# Single-residue replacements in a nanobody against a bacterial pleckstrin homology domain-containing protein

The target is a bacterial pleckstrin homology domain-containing protein.

Target sequence: MAYVKYKELTKYFNFNKEIEIKELPKYVLDYVNDNEKIYKAYKTKRDKAVFTDKRMILFDVSVLSTVKKIHIIPYKSISTAAISFKPTKSSIFISFDSGYQMRLDFINQNADSKTELRKLYSKIMDSIL

Starting nanobody, numbered sequentially rather than by an antibody scheme: QVQLQQSGGGLVQAGGSLRLSCAASGRTSSVYVVGWFRQAPGKEREFVGGINFVLDTITYADSVRGRFTISRDDAKATVYLQMNSLKPEDTAVYYCATLSYYVKSYSIDYFEIWGQGTQVTVSS

Computed backbone of the complex, before any changes:
Amino acid sequence: MAYVKYKELTKYFNFNKEIEIKELPKYVLDYVNDNEKIYKAYKTKRDKAVFTDKRMILFDVSVLSTVKKIHIIPYKSISTAAISFKPTKSSIFISFDSGYQMRLDFINQNADSKTELRKLYSKIMDSIL
Amino acid sequence: QVQLQQSGGGLVQAGGSLRLSCAASGRTSSVYVVGWFRQAPGKEREFVGGINFVLDTITYADSVRGRFTISRDDAKATVYLQMNSLKPEDTAVYYCATLSYYVKSYSIDYFEIWGQGTQVTVSS
């Protein structure tokens, strides 16, 4: 079921900054279905991430790279989750039905971005009920 | 939050033209898609056309293609519906609508924020 190892993905999950949906490149938008709502988009350490109403999509499409990875994490594969807030960093901890776990690290956090992250976390949790 | 204010409706003879306006206010940077819908007396609200600011695309329903044109004025945060070659069957209340999330589909069920409606009457 889940083919994503905790250690392998941790280094891709540094979410540096929320970005505007209008700034998303076409290759990102092409992976989102016509009836799928985009809640938030982030610049990550490696590329982009998109949170939709159904799934999280982690892009790792480096320029000039011969190997490209796009990780799709459906919300309904999530068993449990937790969120923590620190002064400049927030984290979402996820356990999957498979028993695999991951941590999403949101850096450069302030009061406003924490508020937006809290709203996103609530929407994700609504999707797994 | 986003609010939509409409203007520009009225009475016009068949074959005539009319331009509707849909002005957005509030958090206009979150307006990704604007849809135009219409509702004739005794009928369900139907899609007329829409503009997607993320993809820079414009879509029309088959019944109005070639007669209606959607345009925008980004400085005024306003979307226009230019209606040419009007027919009596175009008579309806016209609505512009948007939503606070990005979605590609123009399914009416996705639209959460609606303008107040503008009556368009096309006489024979």
């Amino acid at each position: 079921m889940a083919y994503v190892k905790y250690k392998e993905l941790t280094k891709y999950f540094n979410f540096n900054k929320e970005i505007e949906i209008k700034e998303l490149p076409k290759y990102v938008l092409d992976y989102v279905n016509d009836n799928e709502k985009i809640y938030k988009a982030y610049k990550t350490k490696r590329d982009k991430a998109v949170f939709t109403d159904k799934r999280m999509i982690l892009f790792d499409v480096s320029v000039l790279s011969t190997v490209k990875k796009i990780h799709i994490i459906p919300y309904k594969s999530i068993s449990t989750a937790a969120i923590s807030f620190k002064p400049t960093k927030s984290s979402i901890f996820i356990s999957f039905d498979s028993g695999y776990q991951m941590r999403l690290d949101f850096i450069n956090q302030n009061a406003d971005s924490k508020t937006e992250l809290r709203k996103l976390y609530s929407k994700i949790m609504d999707s797994i009920l | 939050q986003v609010q939509l204010q409409q203007s520009g409706g009225g009475l016009v003879q068949a074959g005539g033209s009319l331009r509707l306006s849909c002005a957005a206010s509030g958090r206009t940077s979150s307006v990704y898609v604007v849809g135009w819908f219409r509702q004739a007396p005794g009928k369900e609200r139907e899609f007329v056309g829409g503009i997607n600011f993320v993809l820079d695309t414009i879509t029309y329903a088959d019944s109005v293609r070639g007669r209606f044109t959607i345009s925008r004025d980004d400085a005024k945060a306003t979307v226009y519906l230019q209606m040419n070659s009007l027919k009596p069957e175009d008579t309806a209340v016209y609505y512009c609508a948007t939503l606070s999330y990005y979605v590609k589909s123009y399914s009416i069920d996705y639209f959460e924020i609606w303008g107040q409606g503008t009556q368009v009457t096309v006489s024979s």

All structures and binding effects described here are computed rather than measured, and they could be mistaken.

Variant 1. With Y106F in the nanobody, the target is predicted to be engaged about as well as by the parent sequence, here the starting design. Position 106 lies in CDR3, but neither tyrosine nor phenylalanine makes a stable contact with the target from there. The replacement removes a hydroxyl group that has no apparent partner across the interface, which is consistent with the neutral result. The parent keeps Y106.

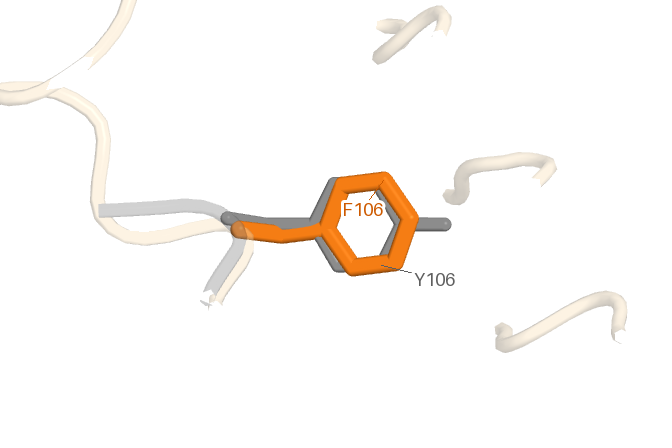
Close-up of Y106F, with the old side chain in gray and the new one in orange; target residues, blue in these views, are too distant here to be drawn. The close-ups each come from a single predicted structure, whose polar contacts are dashed; the text follows the consensus of the predictions, so the two can differ.

Variant 2. The S107R variant, modelled in complex with the target, is seemingly little different from the parent as a binder. S107 in CDR3 has no lasting contact with the target, and the much longer arginine only grazes target N35. Nearby, nanobody Y110 exchanges its hydrogen bond to the backbone of N35 for one to the side chain. These small adjustments appear to bring no net benefit, and the replacement is not retained.

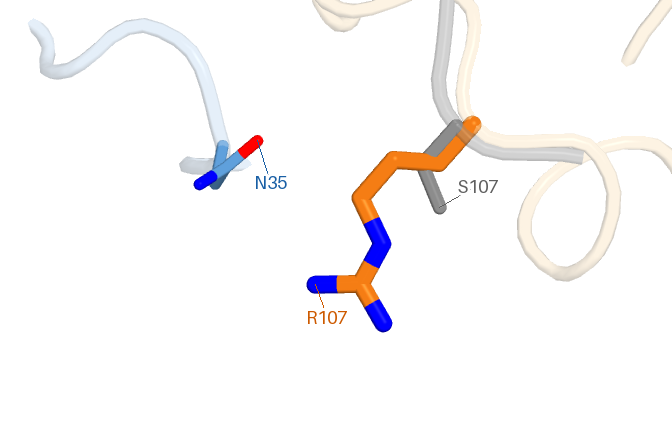
Close-up of S107R with target residue N35.

Variant 3. The Y101F replacement seems to do little to predicted binding. Y101 in CDR3 rests against target K37, Y39 and K123 and forms a hydrogen bond to K123. Phenylalanine, lacking the hydroxyl, loses that bond and keeps only the contact with K37, while the backbone of nanobody S29 gains a hydrogen bond to target K22. Either the lost interactions contribute little or the new one offsets them. The parent sequence is unchanged.

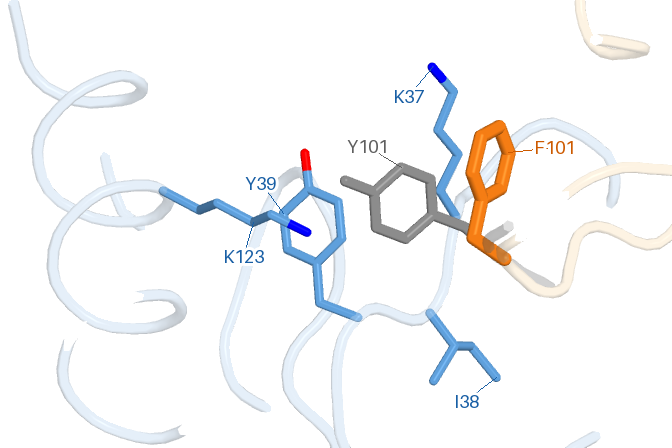
Close-up of Y101F with target residues K37, I38, Y39 and K123.

Variant 4. For Y102I, predicted binding deteriorates sharply relative to the parent sequence. The ring of Y102 in CDR3 lies against target I21 and I38, and its main chain is hydrogen-bonded to that of I38. The isoleucine variant cannot be placed reliably on the target, so its contacts are unknown. Isoleucine is hydrophobic but shorter and branched at the β-carbon, which suggests that this site needs the size or flat shape of a ring as well as a nonpolar surface. Y102 stays.

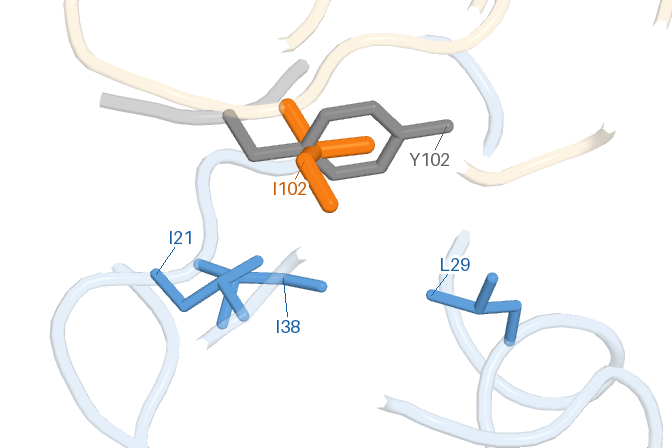
Close-up of Y102I with target residues I21, L29 and I38.

Variant 5. With E112D in place, the nanobody is expected to engage the target about as well as the parent does. E112 in CDR3 forms a salt bridge with target K37. Aspartate carries the same charge on a side chain one methylene shorter and makes no persistent contact. The salt bridge therefore appears dispensable, as is often true of ion pairs that compete with water at a protein surface. The parent retains E112.

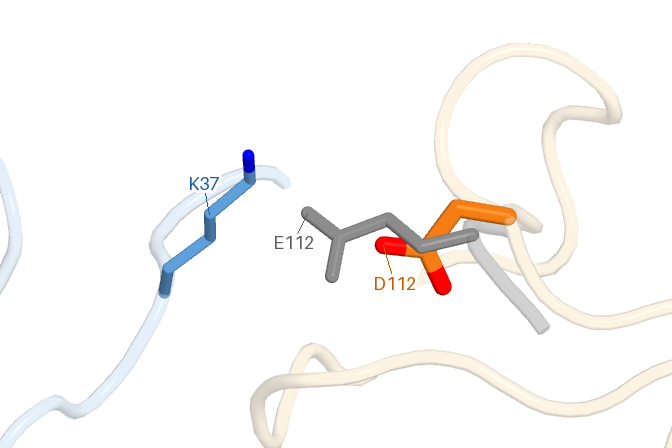
Close-up of E112D with target residue K37.

Variant 6. Modelled in complex with the target, the L99P variant appears to be a far stronger binder than the parent. Neither leucine nor proline at this CDR3 position is in stable contact with the target, and the only change elsewhere is that nanobody V103 ceases to touch target E36. The contacts thus do not explain the gain. One possibility is that proline, which restricts backbone rotation, stiffens the base of the loop in a shape suited to the target. L99P is carried forward in the parent sequence.

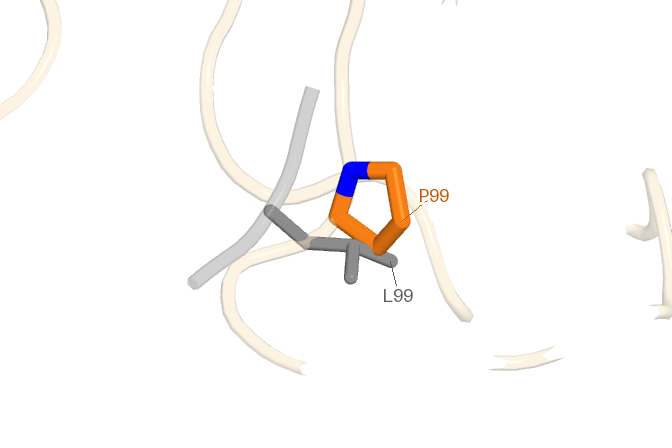
Close-up of L99P, with no target residue near enough to be drawn.

Variant 7. The Y32I replacement seems to make little difference to computed binding. Y32 in CDR1 sits against target I21 and K22, and isoleucine preserves both contacts. Elsewhere, nanobody R27 gains a salt bridge with target E20, while nanobody E112 loses its bridge with target K37. An aliphatic side chain apparently serves as well as a ring here, plausibly because either offers nonpolar surface to I21 and the hydrocarbon part of K22. The replacement is not adopted.

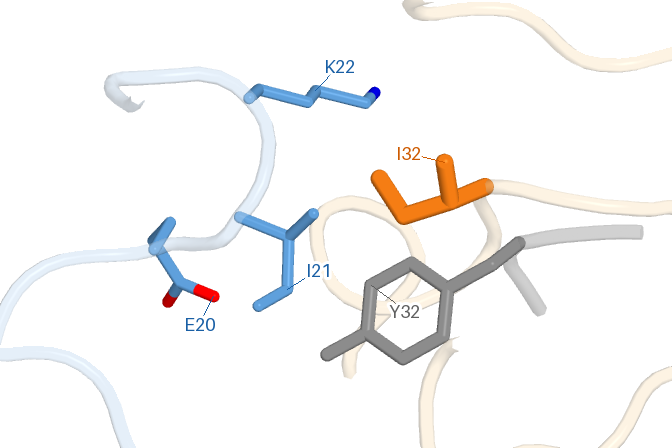
Close-up of Y32I with target residues E20, I21 and K22.

Variant 8. For Y102N, modelled binding falls far below that of the parent sequence. Asparagine puts a small polar amide where the tyrosine ring meets target I21 and I38, and no dependable arrangement of the complex emerges. The amide is probably too short to cover these hydrophobic side chains, which also offer it no hydrogen bonds in exchange for those it makes with water. The parent keeps Y102.

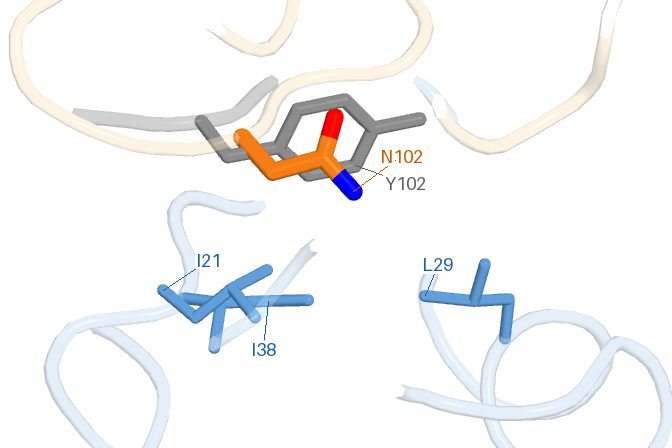
Close-up of Y102N with target residues I21, L29 and I38.

Variant 9. With Y102R in place, the target is predicted to be engaged far less well than by the parent. The position of the nanobody becomes uncertain, leaving no new contacts to compare with those of tyrosine. Arginine is large and ends in a flat group, but it is flexible and charged, and burying that charge against target I21 and I38 is likely to be costly. Bulk alone does not appear to satisfy the site, and the variant is set aside.

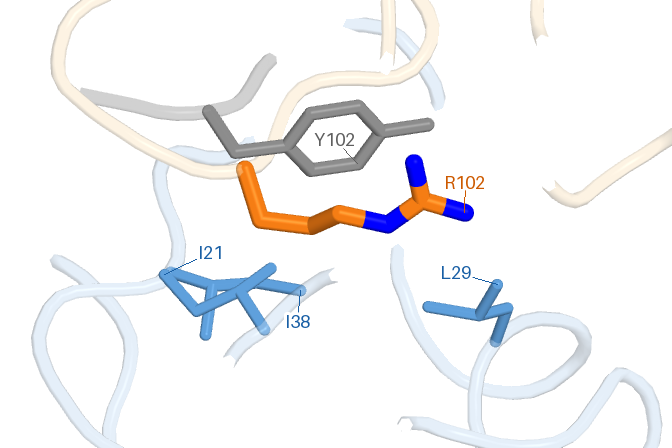
Close-up of Y102R with target residues I21, L29 and I38.

Variant 10. The S105Y variant, modelled with the target, is seemingly a much weaker binder than the parent. S105 in CDR3 makes a main-chain hydrogen bond with target D34, and it both touches and hydrogen-bonds to target N35. Tyrosine keeps the main-chain bond and lies against both residues, but the hydrogen bond to N35 disappears. Nanobody K104 gains a salt bridge with D34, and nanobody V54 loses contact with target K22. The added contacts apparently cannot make up for a small, well-placed hydroxyl, and the ring may also shift how the nanobody sits. S105 is retained.

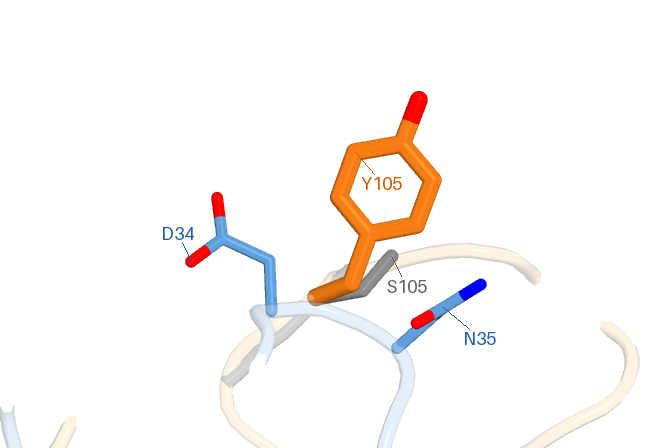
Close-up of S105Y with target residues D34 and N35.

Variant 11. The S105G replacement seems to hurt predicted binding. Glycine preserves the main-chain hydrogen bond with target D34 but, having no side chain, gives up both the packing and the hydrogen bond with target N35. Because glycine and tyrosine both lose that bond, the serine hydroxyl probably contributes directly, and crowding alone cannot account for both results. Glycine may also make the loop more flexible. The parent sequence stays as it is.

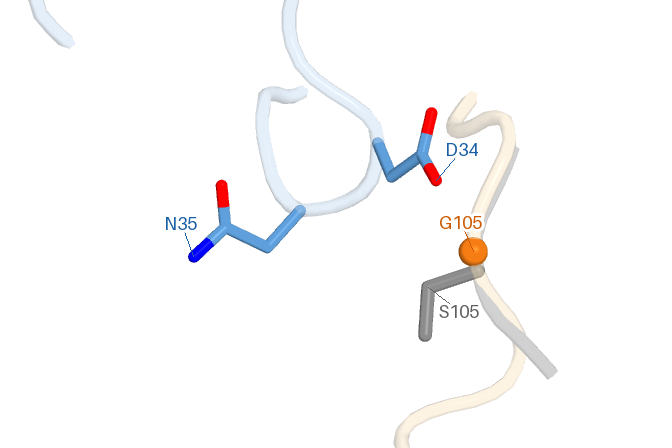
Close-up of S105G with target residues D34 and N35.

Variant 12. For Y110R, computed binding persists essentially unchanged from the parent. Y110 in CDR3 lies against target N35 and K37 and hydrogen-bonds to the backbone of N35. Arginine keeps the hydrogen bond, loses the packing and forms a salt bridge with target D53, but it also brings its positive charge close to that of K37. Nanobody S105 gains a contact with target D34. The favorable and unfavorable changes may roughly cancel, and Y110 remains in the parent.

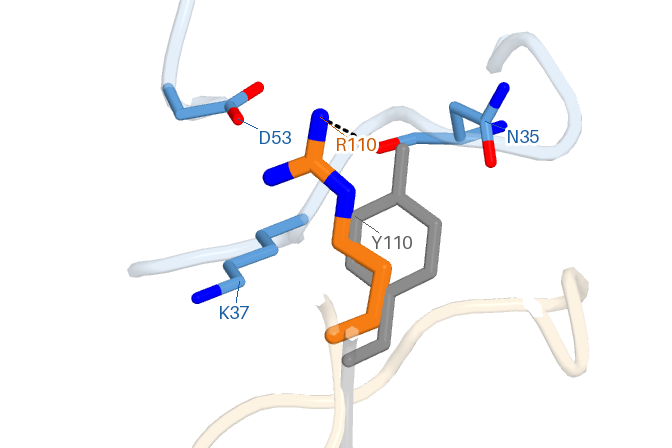
Close-up of Y110R with target residues N35, K37 and D53.

Variant 13. With Y102K in place, the nanobody is expected to engage the target much more poorly than the parent does. Whereas tyrosine settles against target I21 and I38, the lysine variant yields no trustworthy binding geometry. Its methylene groups are presumably a poor substitute for a broad, rigid ring, and its charged tip is ill suited to a hydrophobic patch. The result matches that for arginine, and the replacement is dropped.

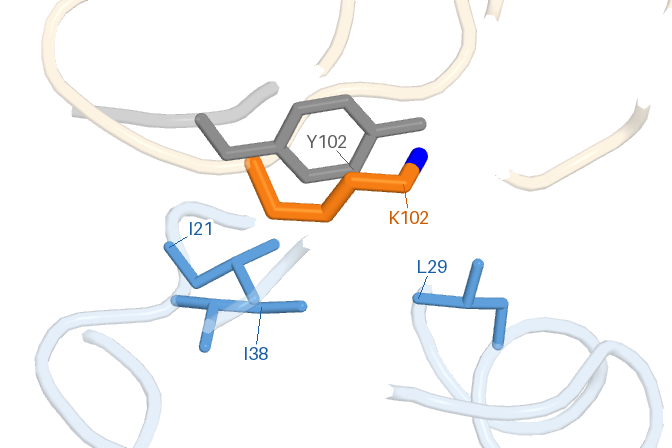
Close-up of Y102K with target residues I21, L29 and I38.

Variant 14. In the modelled complex, the Y101L variant appears to bind about as well as the parent. Leucine maintains the contacts of Y101 with target K37 and Y39 but not the one with K123. Nanobody V54 picks up target I21, while nanobody S105 loses its packing against target N35 and nanobody E112 its salt bridge with K37. Together with Y101F, this suggests that position 101 requires neither a hydroxyl nor an aromatic ring. Y101 is kept.

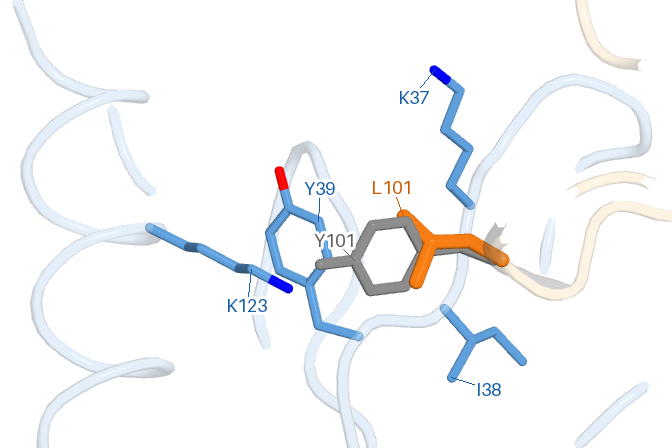
Close-up of Y101L with target residues K37, I38, Y39 and K123.

Variant 15. The Y102F replacement seems to help predicted binding. Phenylalanine preserves the packing against target I21 and I38 and the main-chain hydrogen bond with I38. In CDR2, V54 gains a contact with target I21 and L55 gains one with target L29, while the salt bridge from nanobody E112 to target K37 is lost. Removing the hydroxyl plausibly makes the ring easier to bury and lets CDR2 close in on the same hydrophobic patch. Y102F joins L99P in the parent sequence.

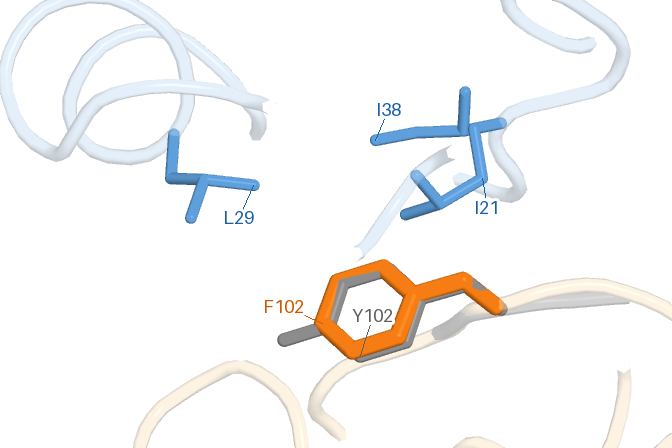
Close-up of Y102F with target residues I21, L29 and I38.

Variant 16. For S105G, now made in the L99P/Y102F parent, predicted binding deteriorates. As before, the main-chain hydrogen bond with target D34 survives, but the packing and hydrogen bond with target N35 do not. Within the nanobody, V103 also trades its contact with N35 for one with target K37, E112 regains its salt bridge with K37, and V54 loses touch with target L29. A decline in both backgrounds supports a role for the serine side chain, which is retained.

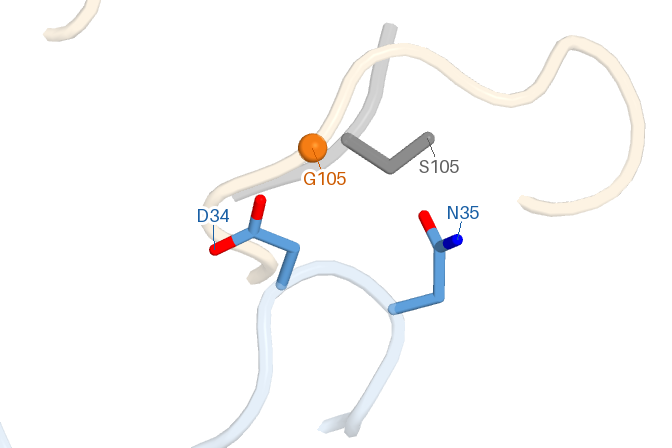
Close-up of S105G with target residues D34 and N35.

Variant 17. With S29T in place, the target is predicted to be engaged much as it is by the parent. S29 in CDR1 makes only glancing contact with target K22, and threonine does the same. The added methyl group appears to find nothing further to interact with at this edge of the interface, and no other contacts change. The parent keeps S29.

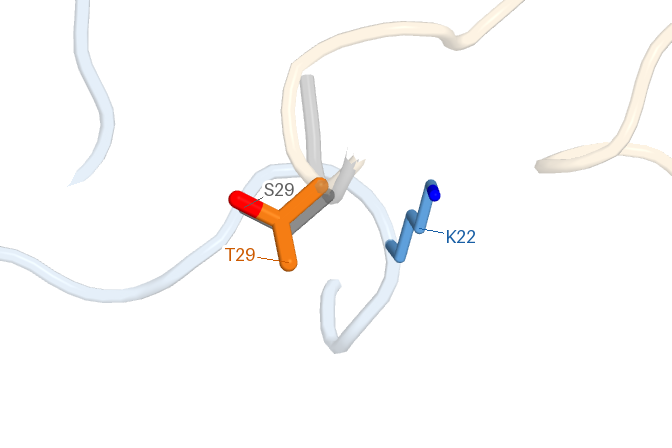
Close-up of S29T with target residue K22.

Variant 18. The F102L variant, modelled on the target, is seemingly a far weaker binder than the parent. Leucine still touches target I21 and I38 and keeps the main-chain hydrogen bond with I38. However, nanobody V54 loses its contacts with target I21 and L29, and nanobody Y101 its packing against target K123. A new hydrogen bond from the backbone of nanobody S29 to target K22 does not appear to compensate. The smaller, nonplanar side chain probably fills the site less completely and supports the surrounding contacts less well. F102 stays.

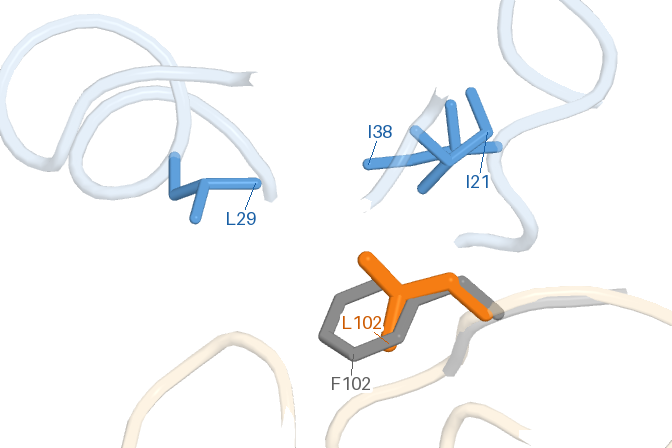
Close-up of F102L with target residues I21, L29 and I38.

The best design overall is L99P/Y102F, which has a confidently modelled interface and is predicted to bind far better than the starting nanobody.

Final sequence: QVQLQQSGGGLVQAGGSLRLSCAASGRTSSVYVVGWFRQAPGKEREFVGGINFVLDTITYADSVRGRFTISRDDAKATVYLQMNSLKPEDTAVYYCATPSYFVKSYSIDYFEIWGQGTQVTVSS

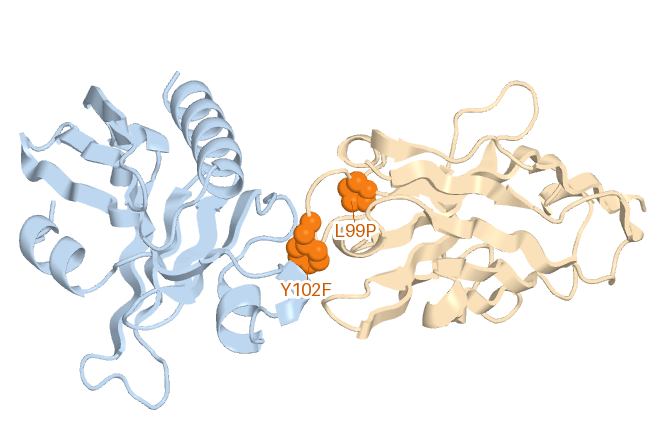
The whole final complex, with the target in pale blue, the nanobody in pale orange and the side chains changed by L99P/Y102F as orange spheres.

The predictions favor a binder that covers the hydrophobic patch of target I21, L29 and I38 while hydrogen-bonding to the neighboring target loop. Nanobody position 102 is especially demanding and calls for an aromatic ring, with phenylalanine preferred to tyrosine. The aliphatic, small polar and positively charged residues tried there are all predicted to bind far more weakly. Nanobody Y32, V54 and L55 add packing around this patch. Position 105 favors serine, whose hydroxyl reaches target N35, over both glycine and bulky tyrosine. Nanobody K104 hydrogen-bonds to the backbone of target L29, V32 and D34, although no variant tests its importance. Proline is strongly favored over leucine at position 99, possibly through its effect on the shape of CDR3.

Nanobody positions 29, 32, 101, 106, 107, 110 and 112 tolerate the replacements tried, and gaining or losing a salt bridge is a poor guide to predicted binding. The predictions therefore favor keeping P99, F102 and S105 with the main-chain hydrogen bonds to target D34 and I38, and avoiding replacements that remove the ring at 102 or the small hydroxyl side chain at 105.